# Lecture notes: a minibinder against a CpXC domain-containing protein

The target is the CpXC domain-containing protein from *Dubosiella newyorkensis*.

Target sequence: MKARMFEIECPSCHETFFLMRDTYYVKGMDPIAEERLLNGSYFMHRCRKCDTIFTIYHPLLFRSPKKFNLIMSKKKQIETLDENEKQFVVNDPKDFIRLFRILVYEADLNVVDRLEKYLSNHGERLVEFESFDQEQGLFWFYVDHRLMAVRTKE

Starting binder sequence, the first template: MVTLRIRRLPNGDVIVTVRFGGHTVQLLFLDKVPFDDDFFRLVRSLIRVVIRSFLRRYARRRRRRDDFLEDDFFRFVFD

Structure prediction before any mutation:
Amino acid sequence: MKARMFEIECPSCHETFFLMRDTYYVKGMDPIAEERLLNGSYFMHRCRKCDTIFTIYHPLLFRSPKKFNLIMSKKKQIETLDENEKQFVVNDPKDFIRLFRILVYEADLNVVDRLEKYLSNHGERLVEFESFDQEQGLFWFYVDHRLMAVRTKE
Amino acid sequence: MVTLRIRRLPNGDVIVTVRFGGHTVQLLFLDKVPFDDDFFRLVRSLIRVVIRSFLRRYARRRRRRDDFLEDDFFRFVFD
């Protein structure tokens, strides 16, 4: 386990506090963390002093053996752990959650990109990819905070 | 108890609005699908799946609010 202590400052009231977080996960190791990644709450935190909800950043590696490594890092040079595992690197928590969902549900990234752009209607609507149902060919999105299913042909 | 409203949008896409138990969920079909027997058969087969999937996601979204509290209680003793 590569648990680390992180000092975090609330962006609203400037209160500082410490969080202990694992920085390395293997699929199946922590079902609670995986659920938080899927539901989008993993990087969200509520300040104890002022109740402001904000996003925290910390380095993170999520490994799915024989499938992928998803890495949160500000560094551009990341060593590959296994040449049979595709490496994805992001530097923003929102992008990590989005890509985590795409990879876990095994959705086609290009299709998700096209659907996100279509549903956003030139940026007029907030679109968040939620999941993909492979059996039924259904993509699930939040569009302006409401769930919508999209049926793809074939 | 389940009400369906089917509407073709100006761009040719089809929205099926599903109402049940005070909830509403929309199912979007792309590529200008025709309103034929195959389409209505597909909609009928998908409705139960869509309702179940919506309810699971609705419950998951509500649980998201409570996850913040658990982050606040990690204390580790050093030394």

Every structure and every binding outcome in these notes was computed; nothing was measured at the bench.

## Variant 1: L28P + D31N

L28P + D31N / the target: unfavorable, by prediction, and by a wide margin. The template stayed as it was.

Binder L28 sits in strand 3, the edge strand that pairs with the target. In the template its side chain lay against target M148 and V150, while its backbone shared hydrogen bonds with target A149 and R151. D31, in the loop just after, rested against target K153. With both swaps in place, the model could not settle on a reliable arrangement, so there were no new contacts to compare. Proline lacks the backbone N–H that strand pairing commonly uses, which may be why position 28 suffered, though D31N was not tested apart from it.

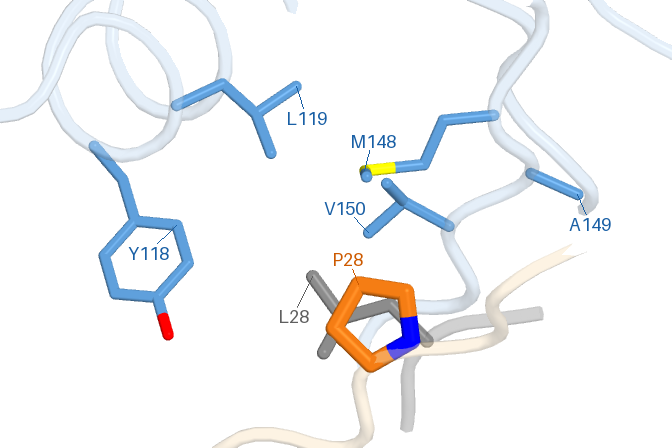
L28P in close-up, with the old side chain in gray, the new one in orange, and target residues Y118, L119, M148, A149 and V150 in blue. The close-ups each come from a single predicted structure, whose polar contacts are dashed; the text counts only contacts that most of the models share.

## Variant 2: N11Q + F29K + L30F + F68H

For this variant, the interface with the target was predicted to bind far worse. None of the four swaps was kept.

N11, in a loop, had hydrogen-bonded to target Y118. In strand 3, F29 had covered target R151 and L30 had nestled against target Y118 and V150. F68, in a later loop, had touched target R46 and I53. The modelled complex lost its definition, so the fate of each contact is unknown. One plausible contributor is F29K, which puts a positive charge where the template had an aromatic ring beside the positively charged R151. With four swaps made together, that remains a suspicion.

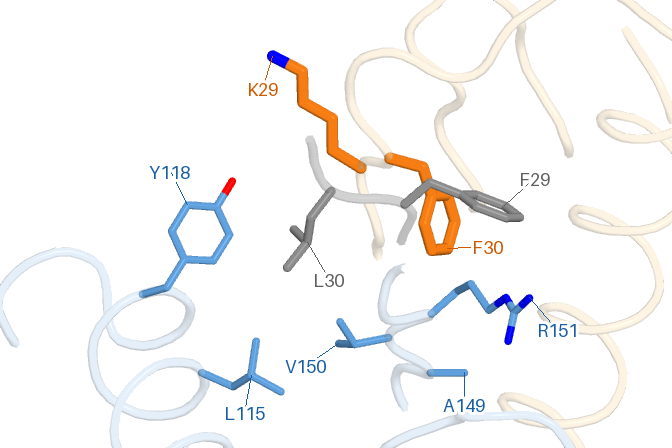
L30F and F29K, with the variant laid onto the earlier design's pose, near target residues L115, Y118, A149, V150 and R151.

## Variant 3: V25W + L28M + V49Q + D67S

It would seem, from the prediction, that V25W + L28M + V49Q + D67S leaves affinity for the target much lower. The template was unchanged.

V25, in strand 3, had packed against target W140, and L28 had its place on M148 and V150 along with its backbone pairing. V49, in helix 1, had lain against target Q136, and the loop residue D67 had hydrogen-bonded to target N39. Again no dependable pose emerged. Tryptophan is far larger than valine, so crowding at position 25 is a possible cause, but the group cannot be untangled.

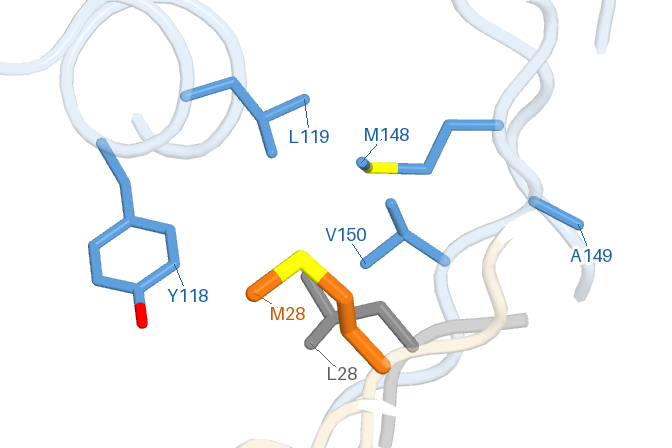
L28M in close-up, with target residues Y118, L119, M148, A149 and V150.

## Variant 4: D13N + D31N + D67N + F76L

If I had to sum up D13N + D31N + D67N + F76L in a word, it'd be worse, at least as predicted. The drop was plain but not extreme, and the template stayed put.

This time the contacts could be read. N13, in strand 2, kept the hydrogen bond to target Y118 that D13 had made. In the loops, N31 gave up K153 for a hydrogen bond to target E154, N67 kept only a marginal contact with N39 and S41 in place of a hydrogen bond to N39, and L76 gained target F18. Three acidic side chains became neutral, and losing the negative charge near K153 may have cost something. Which swap mattered most is unresolved.

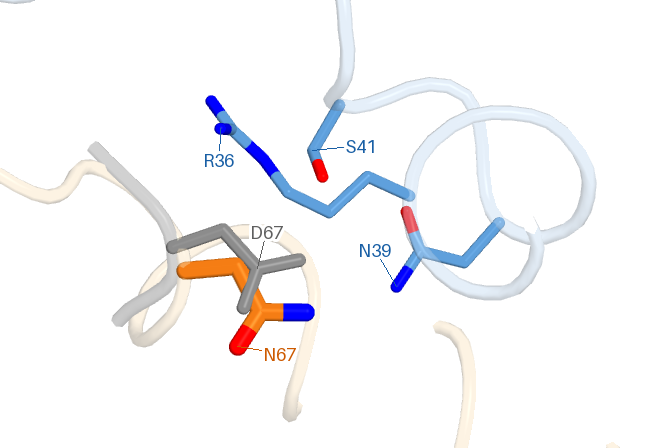
D67N in close-up, with target residues R36, N39 and S41.

## Variant 5: F54Y + L69W

F54Y + L69W in the binder: likely on par with the running best, according to the model. The swaps were not carried forward.

F54, in helix 1, had been set against target L147, and Y54 stayed there. L69, in a loop, had made only a glancing contact with target R46; W69 covered it more fully. Elsewhere, L30 moved from target Y118 to T152, and R60 let go of target E35. Tyrosine keeps phenylalanine's aromatic ring, which probably explains why the contact with L147 survived.

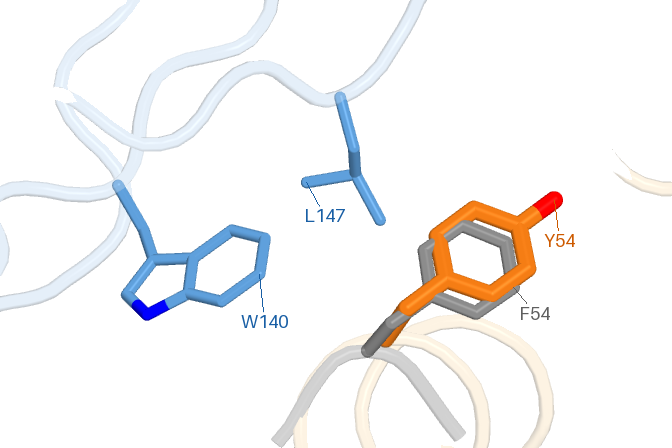
F54Y in close-up, with target residues W140 and L147.

## Variant 6: L28I

The L28I variant of this binder is predicted to be no different from the running best in binding. The template kept its leucine.

I28 held on to target M148 and V150 and to both backbone partners, A149 and R151, and it also reached target Y118. Meanwhile, N11 lost its hydrogen bond to that same Y118. Leucine and isoleucine are equally greasy and alike in size, so a near-tie makes sense.

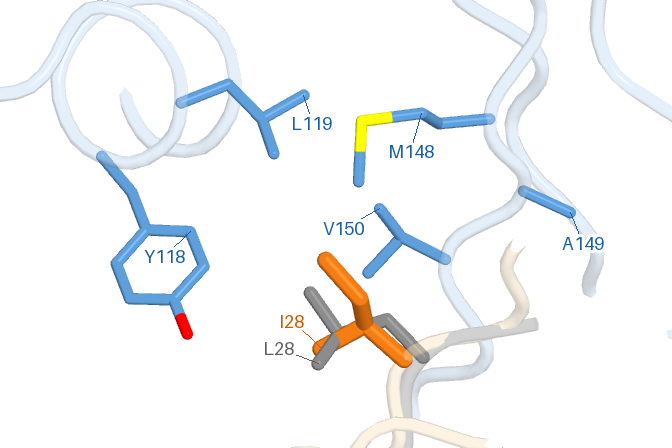
L28I in close-up, with target residues Y118, L119, M148, A149 and V150.

## Variant 7: L30V

L30V / the target: favorable, by prediction. This single swap became part of the template.

L30, near the end of strand 3, had sat against target Y118 and V150. V30 kept Y118, gave up V150, and gained a backbone hydrogen bond with target R151. Around it, L28 now met Y118, and the loop residues F73 and F78 found target H45 and F18, while R60 lost E35. The smaller side chain may have let the strand settle closer to its partner. Since the swap was made alone, the predicted gain belongs to it.

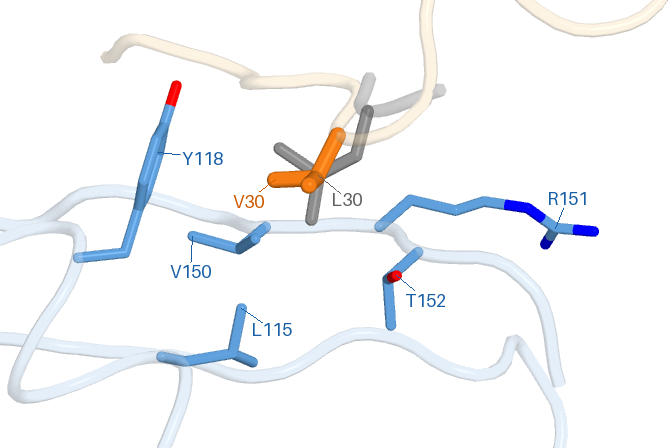
L30V in close-up, with target residues L115, Y118, V150, R151 and T152.

## Variant 8: Q26P + S45R

For the Q26P + S45R variant, the interface with the target was predicted to bind better. Both swaps joined L30V in the template.

P26, in strand 3, kept everything Q26 had: the contact with target M148 and the backbone hydrogen bond with A149. S45, in helix 1, had touched nothing on the target; R45 hydrogen-bonded to target Q136, despite having the like charge of target R151 nearby. F54 also gained target W140, while F73 lost H45. The new hydrogen bond is the likeliest source of the gain, but the two swaps were never separated.

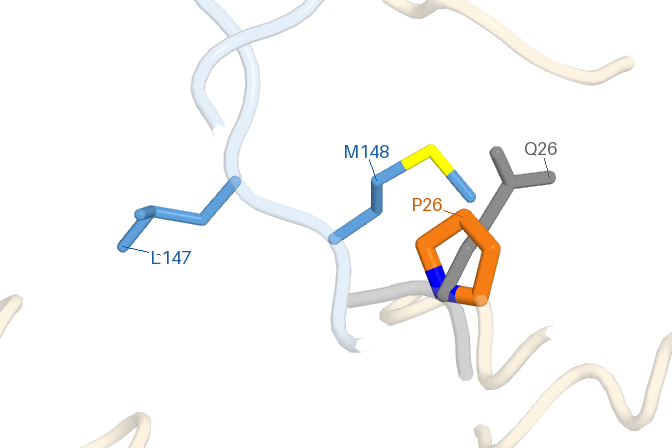
Q26P in close-up, with target residues L147 and M148.

## Variant 9: L27Y + F29P + F54L + R57K

It would seem, as modelled, that L27Y + F29P + F54L + R57K leaves affinity for the target far lower. All four were dropped.

In strand 3, L27 had lain on target A149 and F29 on R151. In helix 1, F54 had bridged target W140 and L147, and R57 had met the same pair while forming a salt bridge with E130 and a hydrogen bond to S131. The prediction offered no trustworthy pose in exchange. R57K preserves the positive charge, so loss of charge there is not the explanation; a proline within the pairing strand is a more natural suspect, though an unproven one.

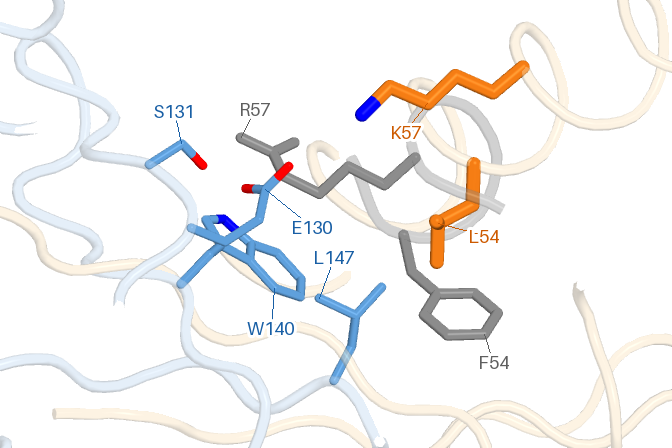
R57K and F54L, with the variant laid onto the earlier design's pose, near target residues E130, S131, W140 and L147.

## Variant 10: L27Y + R45W + F68Y + E70F

If I had to sum up L27Y + R45W + F68Y + E70F in a word, it'd be worse, and the predicted loss was large. The template did not move.

L27 had faced target A149, R45 had its hydrogen bond to Q136, and F68 had rested on R46 and I53. E70, in the same loop as F68, had no steady partner on the target. The binder's placement became uncertain, leaving nothing firm to compare. R45W removes a charged, hydrogen-bonding side chain, which may have hurt, but the other three swaps cloud the picture.

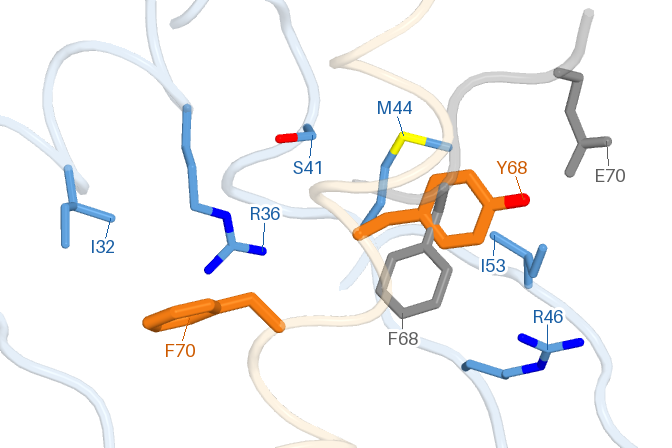
F68Y and E70F in close-up, with target residues I32, R36, S41, M44, R46 and I53.

## Variant 11: R57W + R61M

R57W + R61M in the binder: likely on par with the running best, as computed. Neither swap was kept.

Both residues lie in helix 1. R57 had its salt bridge with target E130, its hydrogen bond to S131, and contacts with W140 and L147. W57 traded these for a hydrogen bond to target Y142 and packing against Y142 and L147. R61 had leaned on Y142, whereas M61 only grazed it. The whole pose shifted, and L28 and F54 each lost contacts. The aromatic surface of W57 may have made up for the missing salt bridge.

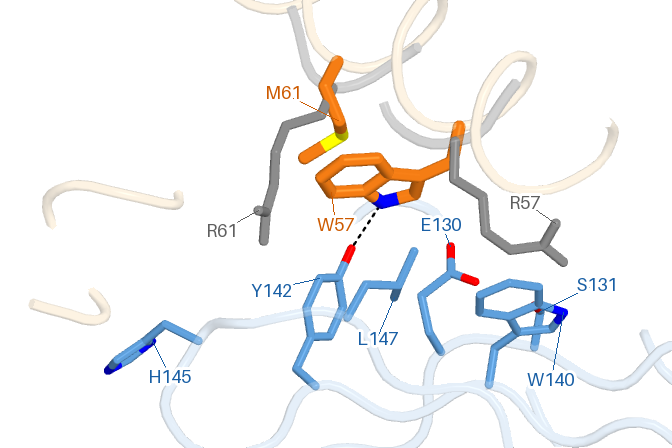
R57W and R61M in close-up, with target residues E130, S131, W140, Y142, H145 and L147.

## Variant 12: H23R

The H23R variant of this binder is, by prediction, a weaker binder than the running best. The template kept H23.

Position 23 is in strand 3, and neither the histidine nor the arginine had a steady contact with the target. The swap was made alone, so the plain predicted drop is its own, but the contacts do not explain it.

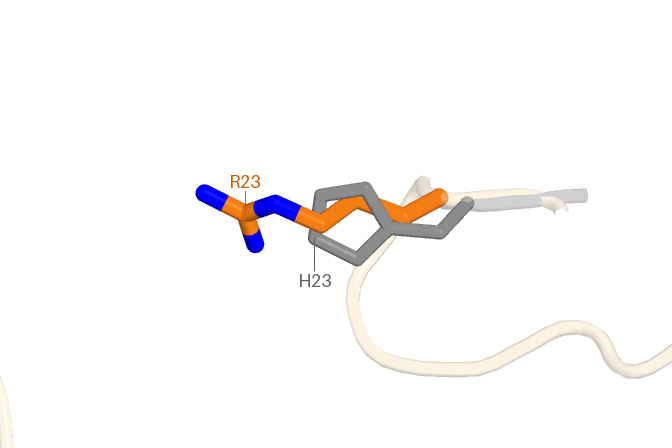
H23R in close-up, where no target residue is close enough to be drawn.

## Variant 13: S53Y + R57V + R61Q + R75N

S53Y + R57V + R61Q + R75N / the target: favorable, by prediction. All four swaps entered the template.

Three of them are in helix 1. S53 had only brushed up against target W140; Y53 held W140, added L147, and hydrogen-bonded to E130 and S131. V57 gave up R57's salt bridge with E130 and kept L147. Q61 replaced R61's packing against Y142 with a hydrogen bond. N75, in a loop, had no steady contact, like R75 before it. The pose shifted, L46 gained target L138, and V25 and F54 lost W140. Y53 offers both a ring and a hydroxyl, which suits this mixed patch and may have compensated for the lost salt bridge. The credit still belongs to the group.

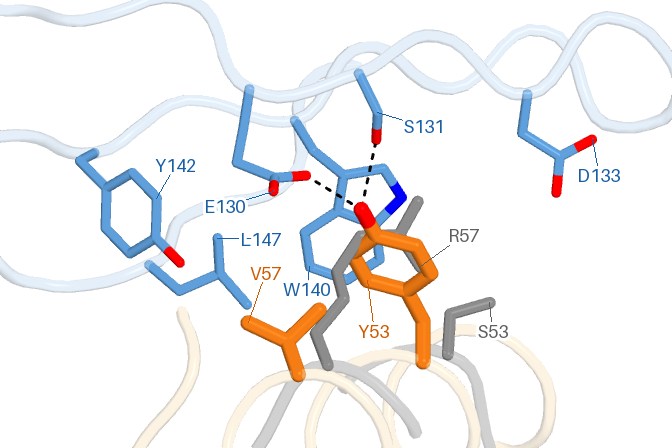
R57V and S53Y in close-up, with target residues E130, S131, D133, W140, Y142 and L147.

## Variant 14: F29K + F54M + V57H + L69I

For this variant, the interface with the target was predicted to bind far worse. The template was retained.

F29 had covered target R151, F54 and V57 had both packed against L147, and the backbone of L69 had hydrogen-bonded to target R146. No well-defined complex came back. V57H places a more polar side chain against the greasy L147, a possible weakness, but F29K was present too and the two cannot be told apart.

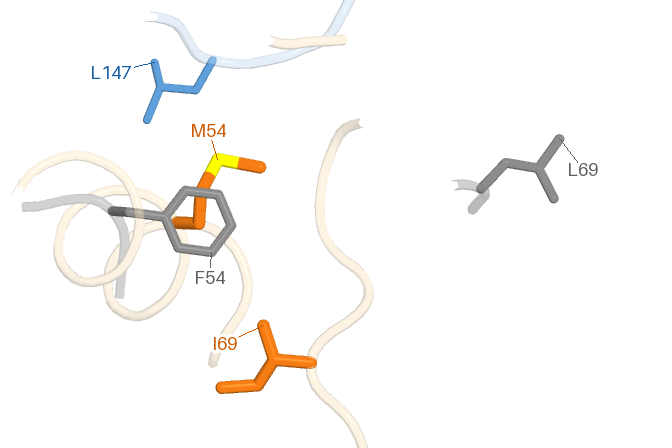
L69I and F54M, with the variant laid onto the earlier design's pose, near target residue L147.

## Variant 15: L27V + L28W + V30Y + F76I

It would seem, from the prediction, that L27V + L28W + V30Y + F76I leaves affinity for the target far lower. Nothing was carried forward.

Here the pose was readable, and much of it looked intact. V27 still met target A149, and W28 kept all of L28's partners. Y30 exchanged Y118 for L115 while holding T152 and the backbone bond with R151. I76, in a loop, lost F76's contacts with R125, including a backbone hydrogen bond, and touched target M5 and F18 instead. These modest changes do not account for so large a predicted loss.

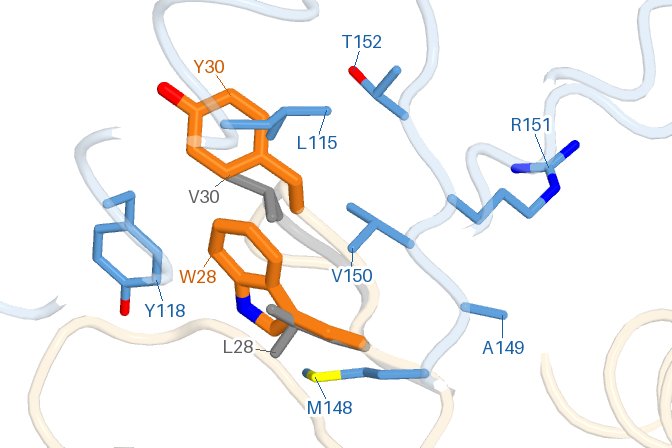
L28W and V30Y in close-up, with target residues L115, Y118, M148, A149, V150, R151 and T152.

## Variant 16: V25Q + F29R + V50G + D71N

If I had to sum up V25Q + F29R + V50G + D71N in a word, it'd be worse, with a large predicted loss. The template stood.

V25 had only a light contact with target W140 and L147, F29 covered R151, and V50, in helix 1, sat against W140. D71, in a loop, had no steady partner. The model gave no arrangement worth reading in detail. Glycine has no side chain to offer W140, so V50G may have contributed, as may a second positive charge beside R151.

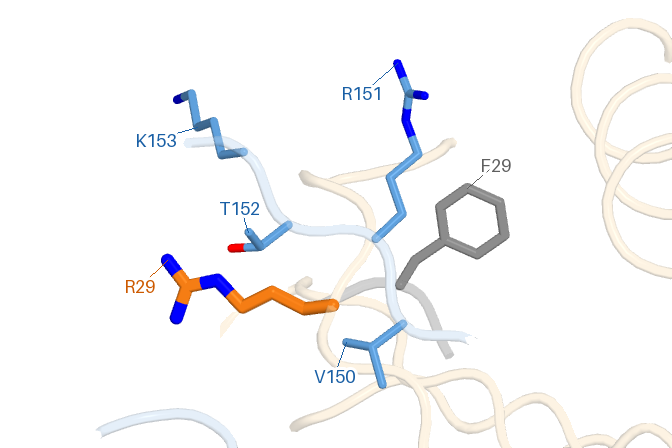
F29R, with the variant laid onto the earlier design's pose, near target residues V150, R151, T152 and K153.

## Variant 17: F76E

F76E in the binder: likely on par with the running best, by prediction. The template kept F76.

F76 had packed against target R125 and hydrogen-bonded to it through its backbone; E76 had no steady contact. The pose shifted, and other binder residues picked up partners: Y53 met E130, R64 met N39, and D72 formed a salt bridge with target R46, while Y53 lost L147. These gains probably offset what was lost at R125.

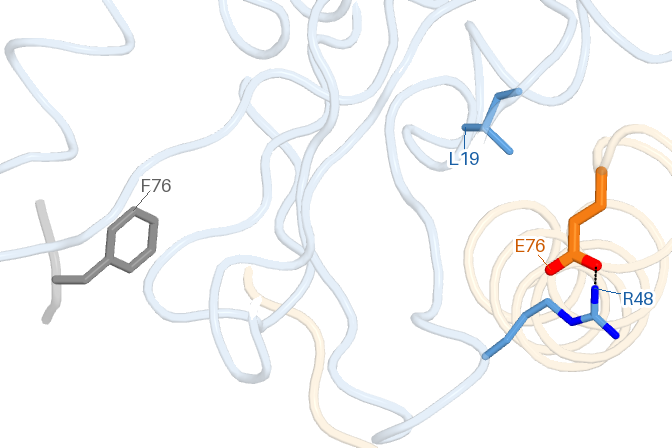
F76E in close-up, with the old binder laid onto the new pose, near target residues L19 and R48.

## The final design

The best design was the template from S53Y + R57V + R61Q + R75N, which also carried L30V, Q26P and S45R. It was predicted to bind far better than the start, with a confidently modelled interface.

Final binder sequence: MVTLRIRRLPNGDVIVTVRFGGHTVPLLFVDKVPFDDDFFRLVRRLIRVVIRYFLRVYARQRRRRDDFLEDDFFNFVFD

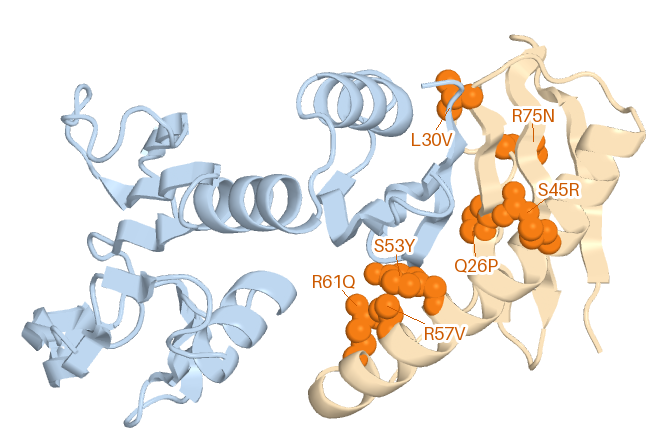
The whole final complex, with the target in pale blue, the binder in pale orange, and the side chains that differ from the start as orange spheres.

## What this target wants from a binder

The predictions favor a binder with two working surfaces: a strand that pairs with the target's edge around A149 and R151, and a helix that covers W140, L147 and their neighbors.

On the strand, positions 26 to 30 carry the load. Position 28 wants a greasy, mid-sized side chain: leucine and isoleucine came out level, while proline, methionine and tryptophan appeared only in groups that fared far worse. Valine at 30 is the best-supported choice, since it was tested alone. Leucine at 27 and phenylalanine at 29 are best left in place. Every group that changed either one was predicted to do far worse, including three that put lysine or arginine at 29 beside target R151, though none of these swaps was isolated. Proline was tolerated at 26, so its effect depends on position.

On the helix, positions 46, 49, 50, 54 and 57 suit nonpolar side chains against L138, W140 and L147. Position 53 appears to suit tyrosine, which can pack and also hydrogen-bond to E130 and S131. A positive charge at 57 looks dispensable, since tryptophan and valine both appeared there without a predicted loss. Arginine at 45 and glutamine at 61 offer hydrogen bonds to Q136 and Y142, but each arrived with other swaps.

In the loops, N11 and D13 reach Y118, and an acid at 31 sits sensibly near K153, though its value was never isolated. Position 76 is forgiving: even glutamate held level. What to avoid, on these predictions, is arginine at 23, which lost ground on its own for reasons the contacts don't show, and large rebuilds of the pairing strand.